The surface this binder covers is a patch of β-strands and neighbouring loops that includes the target's C-terminal end. The target is a Peptidase S24/S26A/S26B/S26C domain-containing protein from Lactobacillales, possibly just one domain of it.

Target sequence: MIQRDPTKPRAIELTVLGLEAIGVQQESIPMLGTVTAGEPILAVEEASDFFPIPPNLTTQDGQLFMLTIRGESMINAGILDGDQVIVRKQDSAENGDIVIAMTEEEEATCKRFYKEKDHIRLQPENDFMEPIILPIVKILGEVVGLYRHF

Starting minibinder, 63 residues: QTPYDIAREIALEQRDKYIPLAFFAQKSEDGDYIDIYFVFLDKETGRLVFGRARYDLERREIQ

Backbone model:
């Protein structure tokens, strides 16, 4: 069933059959990546009470993991405290990517990545927060998706 | 307005029939889109129902 507001852009395509059948077999949703102690939480098994992830969403990118976001450093990008971001494990980033990076204190941070002439700038998407400037950075991965509970 | 804000709005527009439970949004393989998948509870049947939308990053609108 599709519902549209005539004052809005073209709305979603709502389907029942195909995704409902996939949801019935929730244990078949593959875990595409691993994360262990002190690292981000793999969400599929730990969040299965709420959300079966359709298999066609998760299969193409190598190792994925999820993190819960704490804080407000990315609010202008629409990423809110309590969201879980889906991260593709990788060592590098391009300008404008949202990344998970490791700090010198071995804590993860979520920021927008820019490589500038003599340094890396990790930019919060929050008008009241200052960027982190580093000569080099340890990238854990790129944020490629978001999961939000209502 | 971010694509995630738009996703939330779309989900809440379905409230007459469906209780929104969550959405899952992912950048497409080619990088040109955000694919958004919704999970709803059908108030009449009690079953899970999935929806989807595709947000065009260049045009900044739902396709």
């Amino acid at each position: 069933m599709i519902q549209r507001d005539p004052t809005k852009p073209r709305a979603i395509e709502l389907t029942v059959l195909g995704l409902e059948a996939i949801g019935v077999q929730q244990e078949s949703i593959p875990m595409l990546g691993t994360v262990t102690a002190g690292e981000p939480i793999l969400a599929v098994e730990e969040a299965s009470d709420f959300f079966p992830i359709p298999p066609n969403l998760t299969t193409q990118d190598g190792q994925l993991f999820m993190l819960t976001i704490r804080g407000e450093s990315m609010i202008n990008a629409g990423i809110l405290d309590g969201d879980q971001v889906i991260v593709r494990k990788q060592d590098s980033a391009e300008n404008g990517d949202i990344v998970i990076a490791m700090t010198e204190e071995e804590e993860a941070t979520c920021k927008r990545f820019y490589k500038e002439k003599d340094h890396i700038r990790l930019q919060p998407e929050n008008d009241f927060m200052e960027p982190i400037i580093l000569p080099i950075v340890k990238i854990l991965g790129e944020v490629v998706g978001l999961y939000r509970h209502f | 307005q971010t694509p995630y804000d738009i996703a939330r709005e779309i989900a809440l527009e379905q409230r007459d029939k469906y209780i929104p439970l969550a959405f899952f949004a992912q950048k497409s393989e080619d990088g040109d889109y955000i694919d958004i998948y919704f999970v709803f509870l059908d108030k009449e049947t009690g079953r899970l129902v999935f929806g989807r939308a595709r947000y065009d990053l260049e045009r900044r609108e739902i396709q």

Every structure and effect on binding here is a computed estimate, presumably reasonable but never measured. Each step mutates the current lead, the best design so far. Residues belong to the binder unless marked as the target's.

## Step 1: Arg8→Lys, Ala22→Leu

Arg8 lies in the first helix and Ala22 in the first strand. The starting design cannot be placed reliably on the target, so neither has known contacts. Do Arg8→Lys and Ala22→Leu enhance predicted binding?

Result: No, it is diminished, and the starting design stays. The variant also lacks a reliable placement, so no contacts explain the decline.

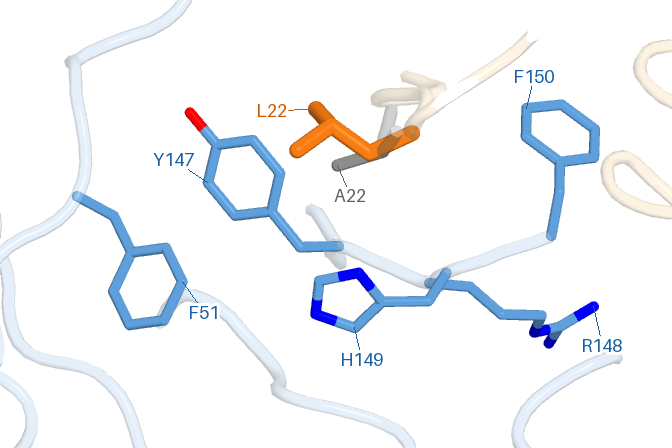
Ala22→Leu near target Phe51 and Tyr147, with the old side chain gray, the new one orange and target residues blue. The close-ups each come from a single predicted structure, whose polar contacts are dashed; the discussion ignores those that don't recur across predictions.

## Step 2: Thr2→Ser, Gln26→Leu

Thr2, in the opening loop, and Gln26, in the first strand, likewise have no assignable partners. Does a variant with Thr2→Ser and Gln26→Leu outperform the current lead?

Result: Yes, it is predicted to bind better, and both mutations are kept. A defined interface appears: Ser2 rests against target Ala77 and hydrogen-bonds to its backbone, while Leu26 meets target Ile86 and Val144. Leucine plausibly suits these nonpolar neighbours better than a polar amide, though either mutation could be responsible.

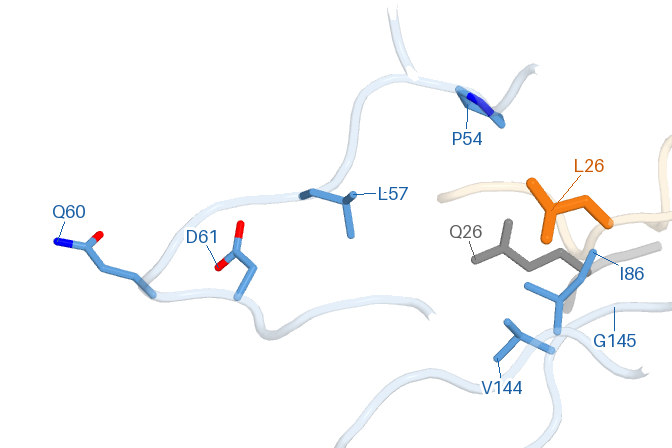
Gln26→Leu with target Leu57, Ile86 and Val144.

## Step 3: Phe24→Leu, Lys27→Arg

In the first strand, Phe24 touches target Ile86 and Tyr147. Lys27 forms a salt bridge with target Glu142 and both packs and pairs backbones with target Val144. After Phe24→Leu and Lys27→Arg, how well is the binder expected to bind?

Result: Probably better than before, so both carry forward. Leu24 keeps the old partners and adds target Phe51, perhaps fitting between the aromatic rings more easily. Arg27 retains lysine's contacts and adds a hydrogen bond from its backbone to target Gln60, although it lies near the like-charged target Arg88. Ile10 and Phe38 also reach target Ile12. The two mutations' shares cannot be separated.

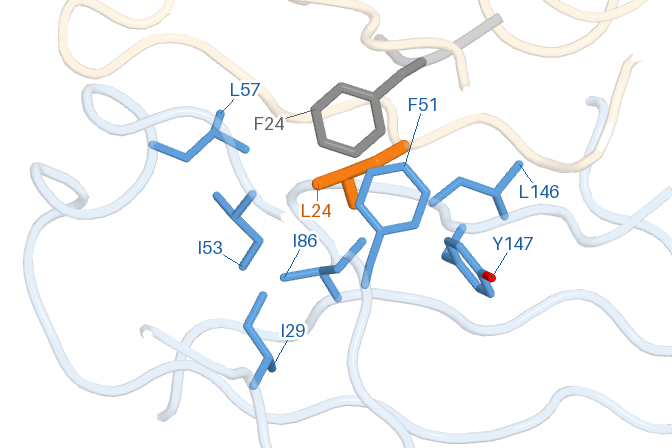
Phe24→Leu with target Phe51, Ile86 and Tyr147.

## Step 4: Glu13→Arg, Glu61→Asn

Glu13, in the helix, forms a salt bridge with target Arg10, while Glu61, in the fourth strand, has no lasting contact. What consequence do Glu13→Arg and Glu61→Asn have for binding?

Result: Predicted binding becomes much weaker, and both are discarded. The binder loses its defined placement. Turning an attraction to target Arg10 into a repulsion is a likely cause, but Asn61 may contribute.

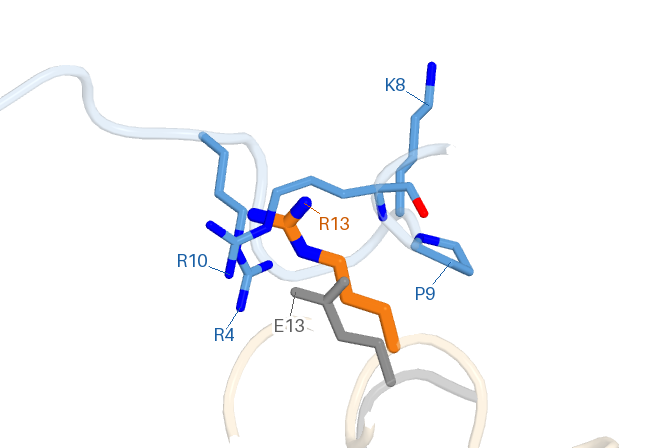
Glu13→Arg, overlaid on the earlier pose, with target Arg4, Lys8 and Arg10.

## Step 5: Glu9→Thr, Leu12→Ala

Also in the helix, Glu9 pairs its charge with target Arg10, and Leu12 leans on target Phe150. Do Glu9→Thr and Leu12→Ala disrupt association with the target?

Result: Yes, modelled association is severely disrupted, and the current lead stands. No dependable pose remains. The pair removes both a negative charge and nonpolar bulk, and either loss could matter.

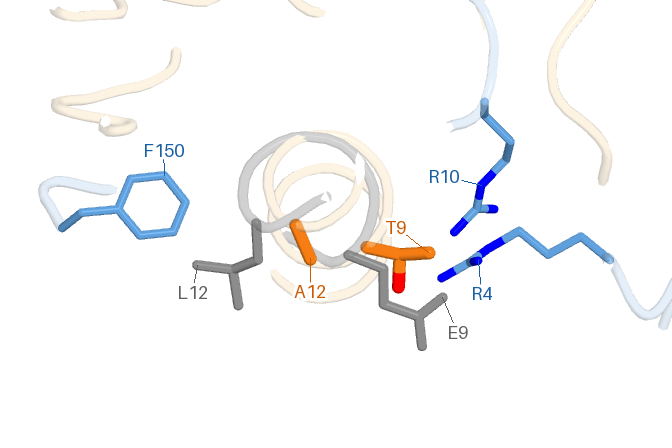
Glu9→Thr and Leu12→Ala, overlaid on the earlier pose, with target Arg10 and Phe150.

## Step 6: Glu9→Asp, Glu61→Pro

Glu9→Asp shortens the side chain bridging to target Arg10, and Glu61→Pro alters a strand position with no regular partner. Do they give better affinity than the current lead has?

Result: No, predicted affinity is far poorer, and neither is kept. Again the binder cannot be placed reliably. Aspartate may be too short for the salt bridge, or proline, which lacks a backbone NH, may unsettle the fourth strand.

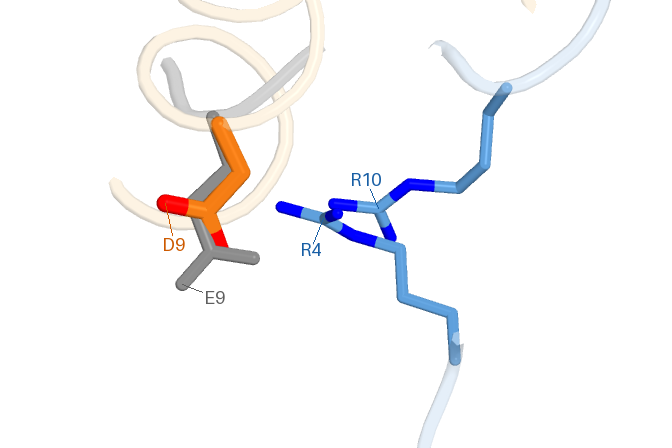
Glu9→Asp, overlaid on the earlier pose, with target Arg4 and Arg10.

## Step 7: Arg8→His, Ser28→Thr

Arg8 sits close to target Arg148, and loop residue Ser28 grazes target Gln60. Is binding enhanced by Arg8→His and Ser28→Thr?

Result: Yes, predicted binding is greatly enhanced, and this becomes the current lead. His8 hydrogen-bonds to target Arg148 and lies against target Phe150, while Thr28 holds no contact. Replacing a repelling positive charge with a mostly neutral ring is an appealing explanation, although histidine is not tested alone.

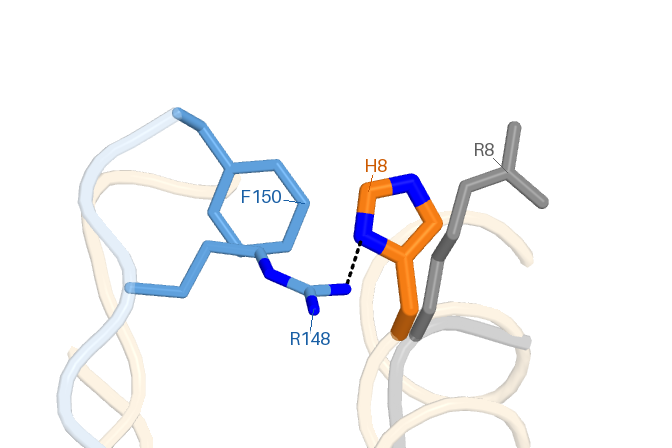
Arg8→His with target Arg148 and Phe150.

## Step 8: Glu29→Asp, Val49→Ala

Loop residue Glu29 brushes target Thr59 and Gln60, and Val49, in the third strand, touches target Leu14. Does a variant with Glu29→Asp and Val49→Ala outperform the current lead?

Result: No, they are predicted to perform alike, so the variant is set aside. The pose shifts, with Asp29 settling against target Gln60 and Ala49 losing contact. The gain and loss may cancel.

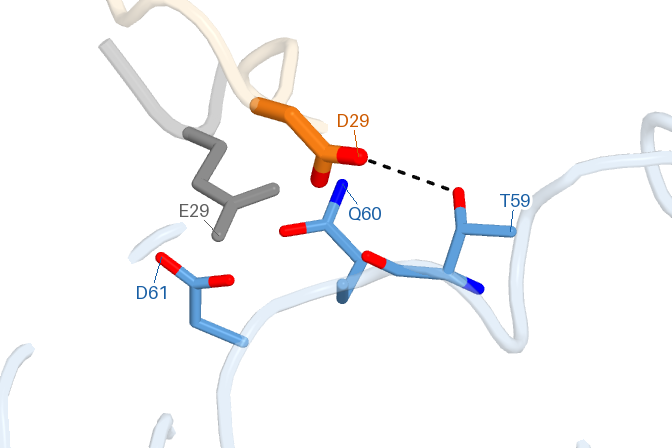
Glu29→Asp with target Thr59, Gln60 and Asp61.

## Step 9: Ala22→Ser, Tyr37→Phe

Ala22 contacts target Tyr147, and Tyr37, in the second strand, contacts target Pro54. After Ala22→Ser and Tyr37→Phe, how well is the binder expected to bind?

Result: Probably better than before, and both are adopted. Ser22 stays against target Tyr147, Phe37 now meets target Leu57, and Glu29 reaches target Asp61. Shedding a hydroxyl may suit the ring to its nonpolar neighbour while serine remains small enough to fit, but the gain belongs to the pair.

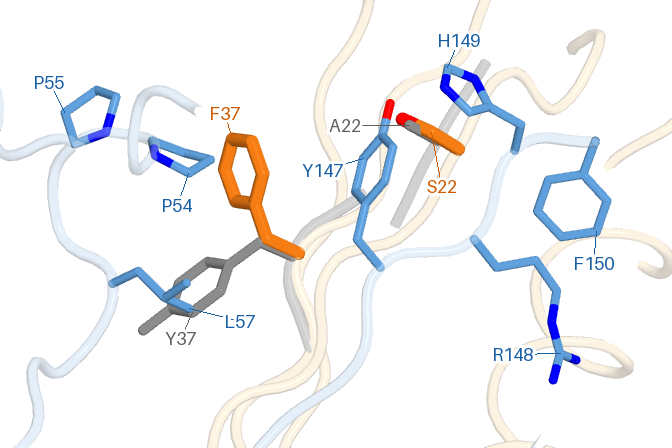
Ala22→Ser and Tyr37→Phe with target Pro54, Leu57 and Tyr147.

## Step 10: Leu26→Met, Arg52→Val

Leu26 now nestles among target Leu57, Gln60, Ile86 and Val144. Arg52, in the third strand, pairs backbones with target Glu13. What do Leu26→Met and Arg52→Val do to binding?

Result: Predicted binding is essentially unchanged, and neither is retained. Met26 keeps these partners except target Val144, while Val52 preserves the backbone bond and adds packing against target Glu13. Methionine seems a passable hydrophobic substitute, and a backbone bond needs no particular side chain.

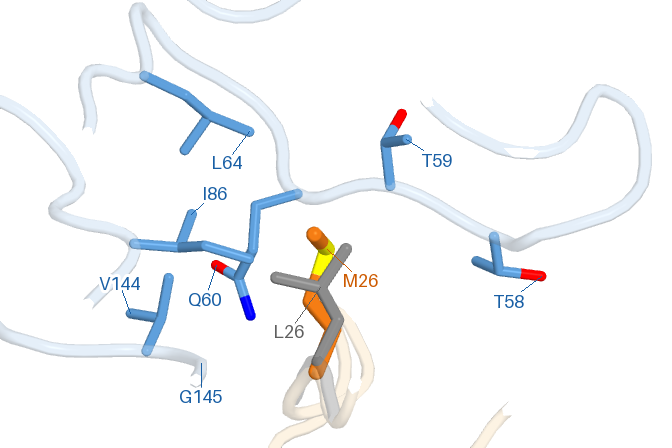
Leu26→Met with target Gln60, Ile86 and Val144.

## Step 11: Leu41→Arg

Leu41, in the second strand, has no persistent contact with the target. Does Leu41→Arg disrupt association?

Result: No, modelled association is promoted, and Arg41 joins the current lead. It has no persistent contact either, and Leu26 loses touch with target Gln60. The contacts do not explain this gain.

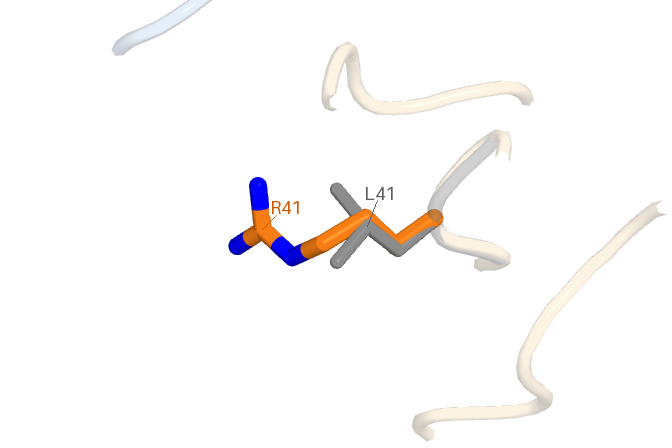
Leu41→Arg, with the old binder overlaid on the new pose and no target residue near enough to draw.

## Step 12: Lys17→Arg, Glu29→Pro

Both positions lie in loops, where Lys17 has no regular partner and Glu29 now rests on target Thr58. Do Lys17→Arg and Glu29→Pro give better affinity?

Result: No, predicted affinity is about equal, and the current lead stays. Arg17 remains unengaged, and Pro29 only skims target Asn56 and Gln60, suggesting that these side chains contribute little.

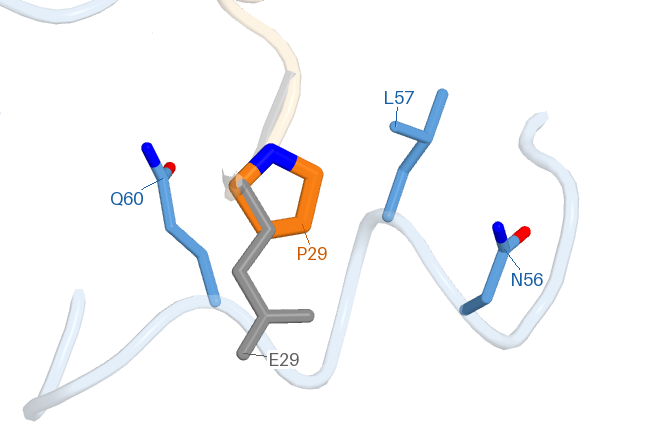
Glu29→Pro, overlaid in the new pose, with target Asn56, Leu57 and Gln60.

## Step 13: Phe50→Leu

Phe50, in the third strand, makes no consistent contact. Is binding enhanced by Phe50→Leu?

Result: No, predicted binding is essentially unaltered, so Phe50 remains. Leu50 pairs backbones with target Thr15 and touches target Leu17, but these additions apparently bring no net benefit.

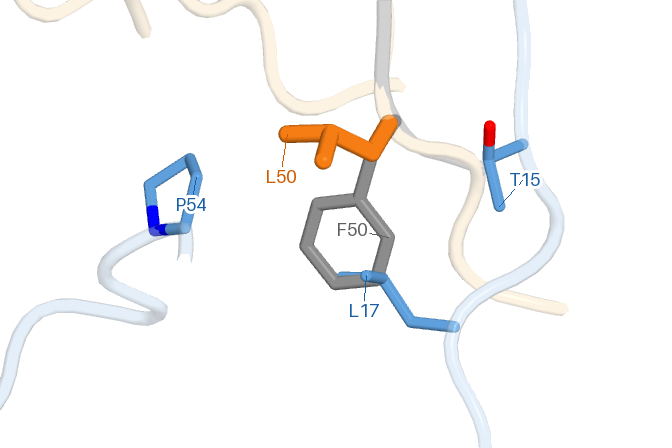
Phe50→Leu, overlaid in the new pose, with target Thr15 and Leu17.

## Step 14: Leu12→Ala

Leu12 extends from the helix onto target Phe150. Does Leu12→Ala on its own outperform the current lead?

Result: No, it is predicted to underperform and is dropped. Ala12 no longer reaches the target. Ser2 loses target Ala77, and Tyr4 loses target Ile79, although Ser22 gains a hydrogen bond to target Tyr147 and Phe38 meets target Phe150. Leucine's bulk probably helps seat the helix and the loop before it.

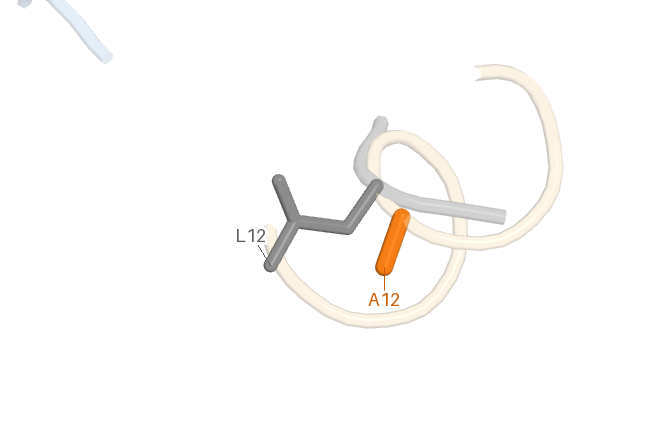
Leu12→Ala, overlaid in the new pose, with no target residue near enough to draw.

## Step 15: Asp5→Ser, Ala25→Gly

Asp5, in the helix, lightly touches target Gly78, and Ala25, in the first strand, pairs backbones with target Leu146. After Asp5→Ser and Ala25→Gly, how well is the binder expected to bind?

Result: Probably about as well as before, and neither is taken up. Both contacts persist, presumably because one is marginal and the other uses only main-chain atoms, which glycine also supplies.

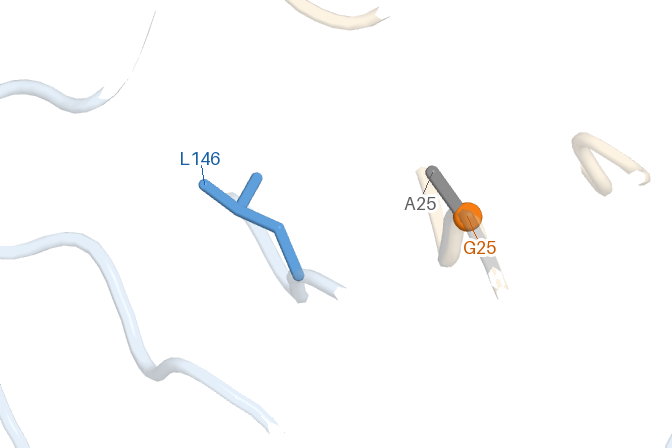
Ala25→Gly, overlaid in the new pose, with target Leu146.

## Step 16: Ser2→Pro, Ala11→Phe

Ser2 touches target Ala77 and hydrogen-bonds to its backbone, while Ala11, in the helix, contacts target Phe150. What consequence do Ser2→Pro and Ala11→Phe have?

Result: Predicted binding becomes weaker, and both are rejected. Pro2 lies against target Ala77 and Gly78 without the hydrogen bond. Phe11 touches target Phe150, but Leu12 no longer does, and Ser22 picks up target His149. The missing hydroxyl, crowding by the larger ring, or both could be responsible.

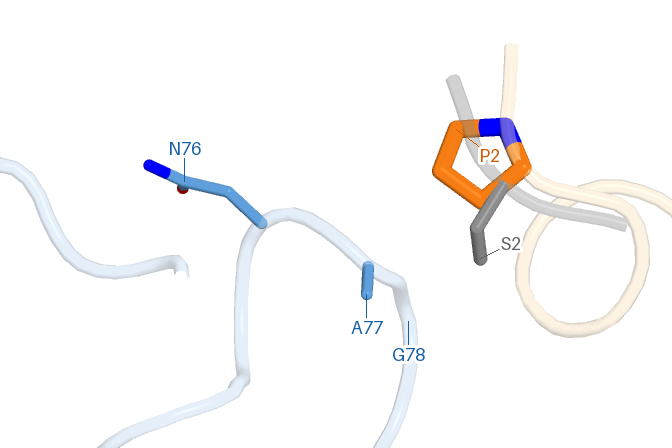
Ser2→Pro, overlaid in the new pose, with target Ala77 and Gly78.

## Step 17: Leu48→Glu, Phe50→Arg

Neither Leu48 nor Phe50, both in the third strand, engages the target steadily. Do Leu48→Glu and Phe50→Arg disrupt association?

Result: No, modelled association is about the same, and the current lead holds. Glu48 and Arg50 pair backbones with target Leu17 and Thr15 respectively, and both touch target Leu17. Such pairing may be largely indifferent to side-chain charge.

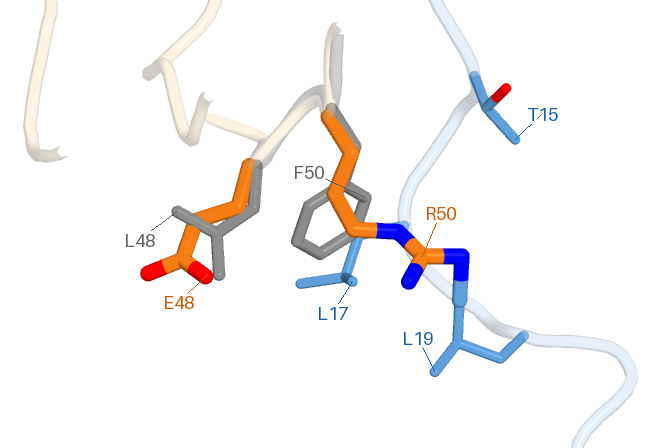
Leu48→Glu and Phe50→Arg, overlaid in the new pose, with target Thr15, Leu17 and Leu19.

## Step 18: Gln14→His, Phe50→Tyr

Gln14, in the helix, lacks a stable partner, as does Phe50. Do Gln14→His and Phe50→Tyr give better affinity?

Result: No, computed affinity is about equal, and neither is kept. His14 touches target Pro9 and Ile12 and hydrogen-bonds to the backbone of target Arg10. Tyr50 pairs backbones with target Thr15 and meets target Gly18 and Leu19, while Arg52 bonds to the backbone of target Ile22. Extra contacts with the target's N-terminal stretch again seem to add little.

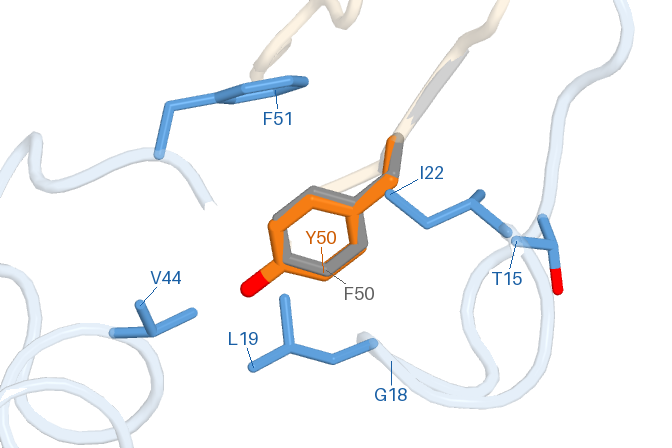
Phe50→Tyr, overlaid in the new pose, with target Thr15, Gly18 and Leu19.

## Step 19: Pro20→Ala

Pro20, early in the first strand, lies against target Phe150. Is binding enhanced by Pro20→Ala?

Result: No, predicted binding is diminished, and Pro20 stays. Ala20 still touches target Phe150, now joined by Phe38, and Glu29 hydrogen-bonds to target Thr59. However, Ser2 and Tyr4 lose their hold on target Ala77 and Ile79. Proline's rigid ring may help orient the binder so that these distant contacts can form.

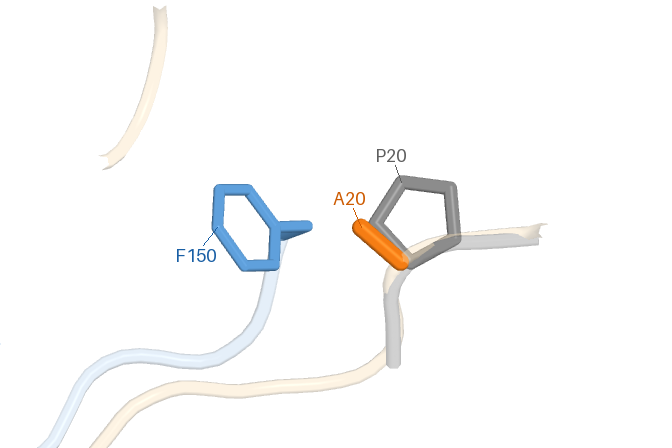
Pro20→Ala, overlaid in the new pose, with target Phe150.

## What this target wants

The best design emerges from step 11 and is predicted to bind far better than the start, with a confidently modelled interface. It carries Thr2→Ser, Arg8→His, Ala22→Ser, Phe24→Leu, Gln26→Leu, Lys27→Arg, Ser28→Thr, Tyr37→Phe and Leu41→Arg.

Final sequence: QSPYDIAHEIALEQRDKYIPLSFLALRTEDGDYIDIFFVFRDKETGRLVFGRARYDLERREIQ

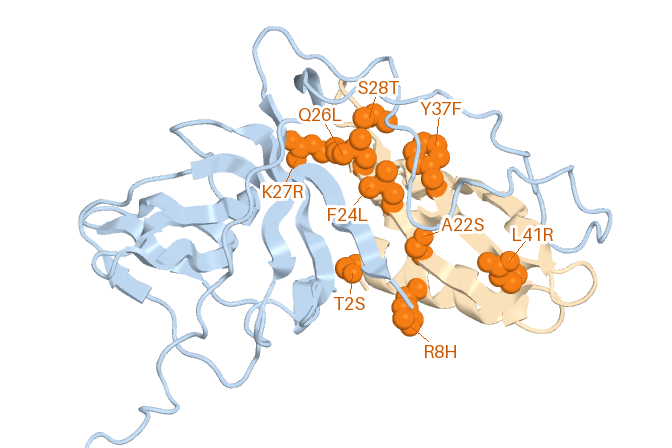
The final complex, with the target pale blue, the binder pale orange and side chains that differ from the start as orange spheres.

The predictions favor a binder strand paired with the target's C-terminal strand and tail, with the backbones of Leu21, Phe23, Ala25 and Arg27 bonding to target Phe150, Arg148, Leu146 and Val144. Along it they favor a small residue at 22 beside target Tyr147, aliphatic side chains at 24 and 26 around target Ile86, and a positive charge at 27 for target Glu142.

They also favor surrounding target Phe150 with His8, Ala11, a bulky Leu12, a rigid Pro20 and Phe23, with position 8 offering target Arg148 a neutral hydrogen-bond partner. A small hydroxyl residue at 2 and the ring of Tyr4 cover target Ala77 to Ile79.

The predictions argue against shrinking Leu12 or replacing Pro20 with alanine. Paired mutations suggest, less firmly, avoiding positive charge at 8, bulk at 11 or 22, proline at 2, and changes to Glu9, Glu13 or Glu61, even though these glutamates are absent from the final interface. New contacts from positions 48 to 52 bring no predicted advantage.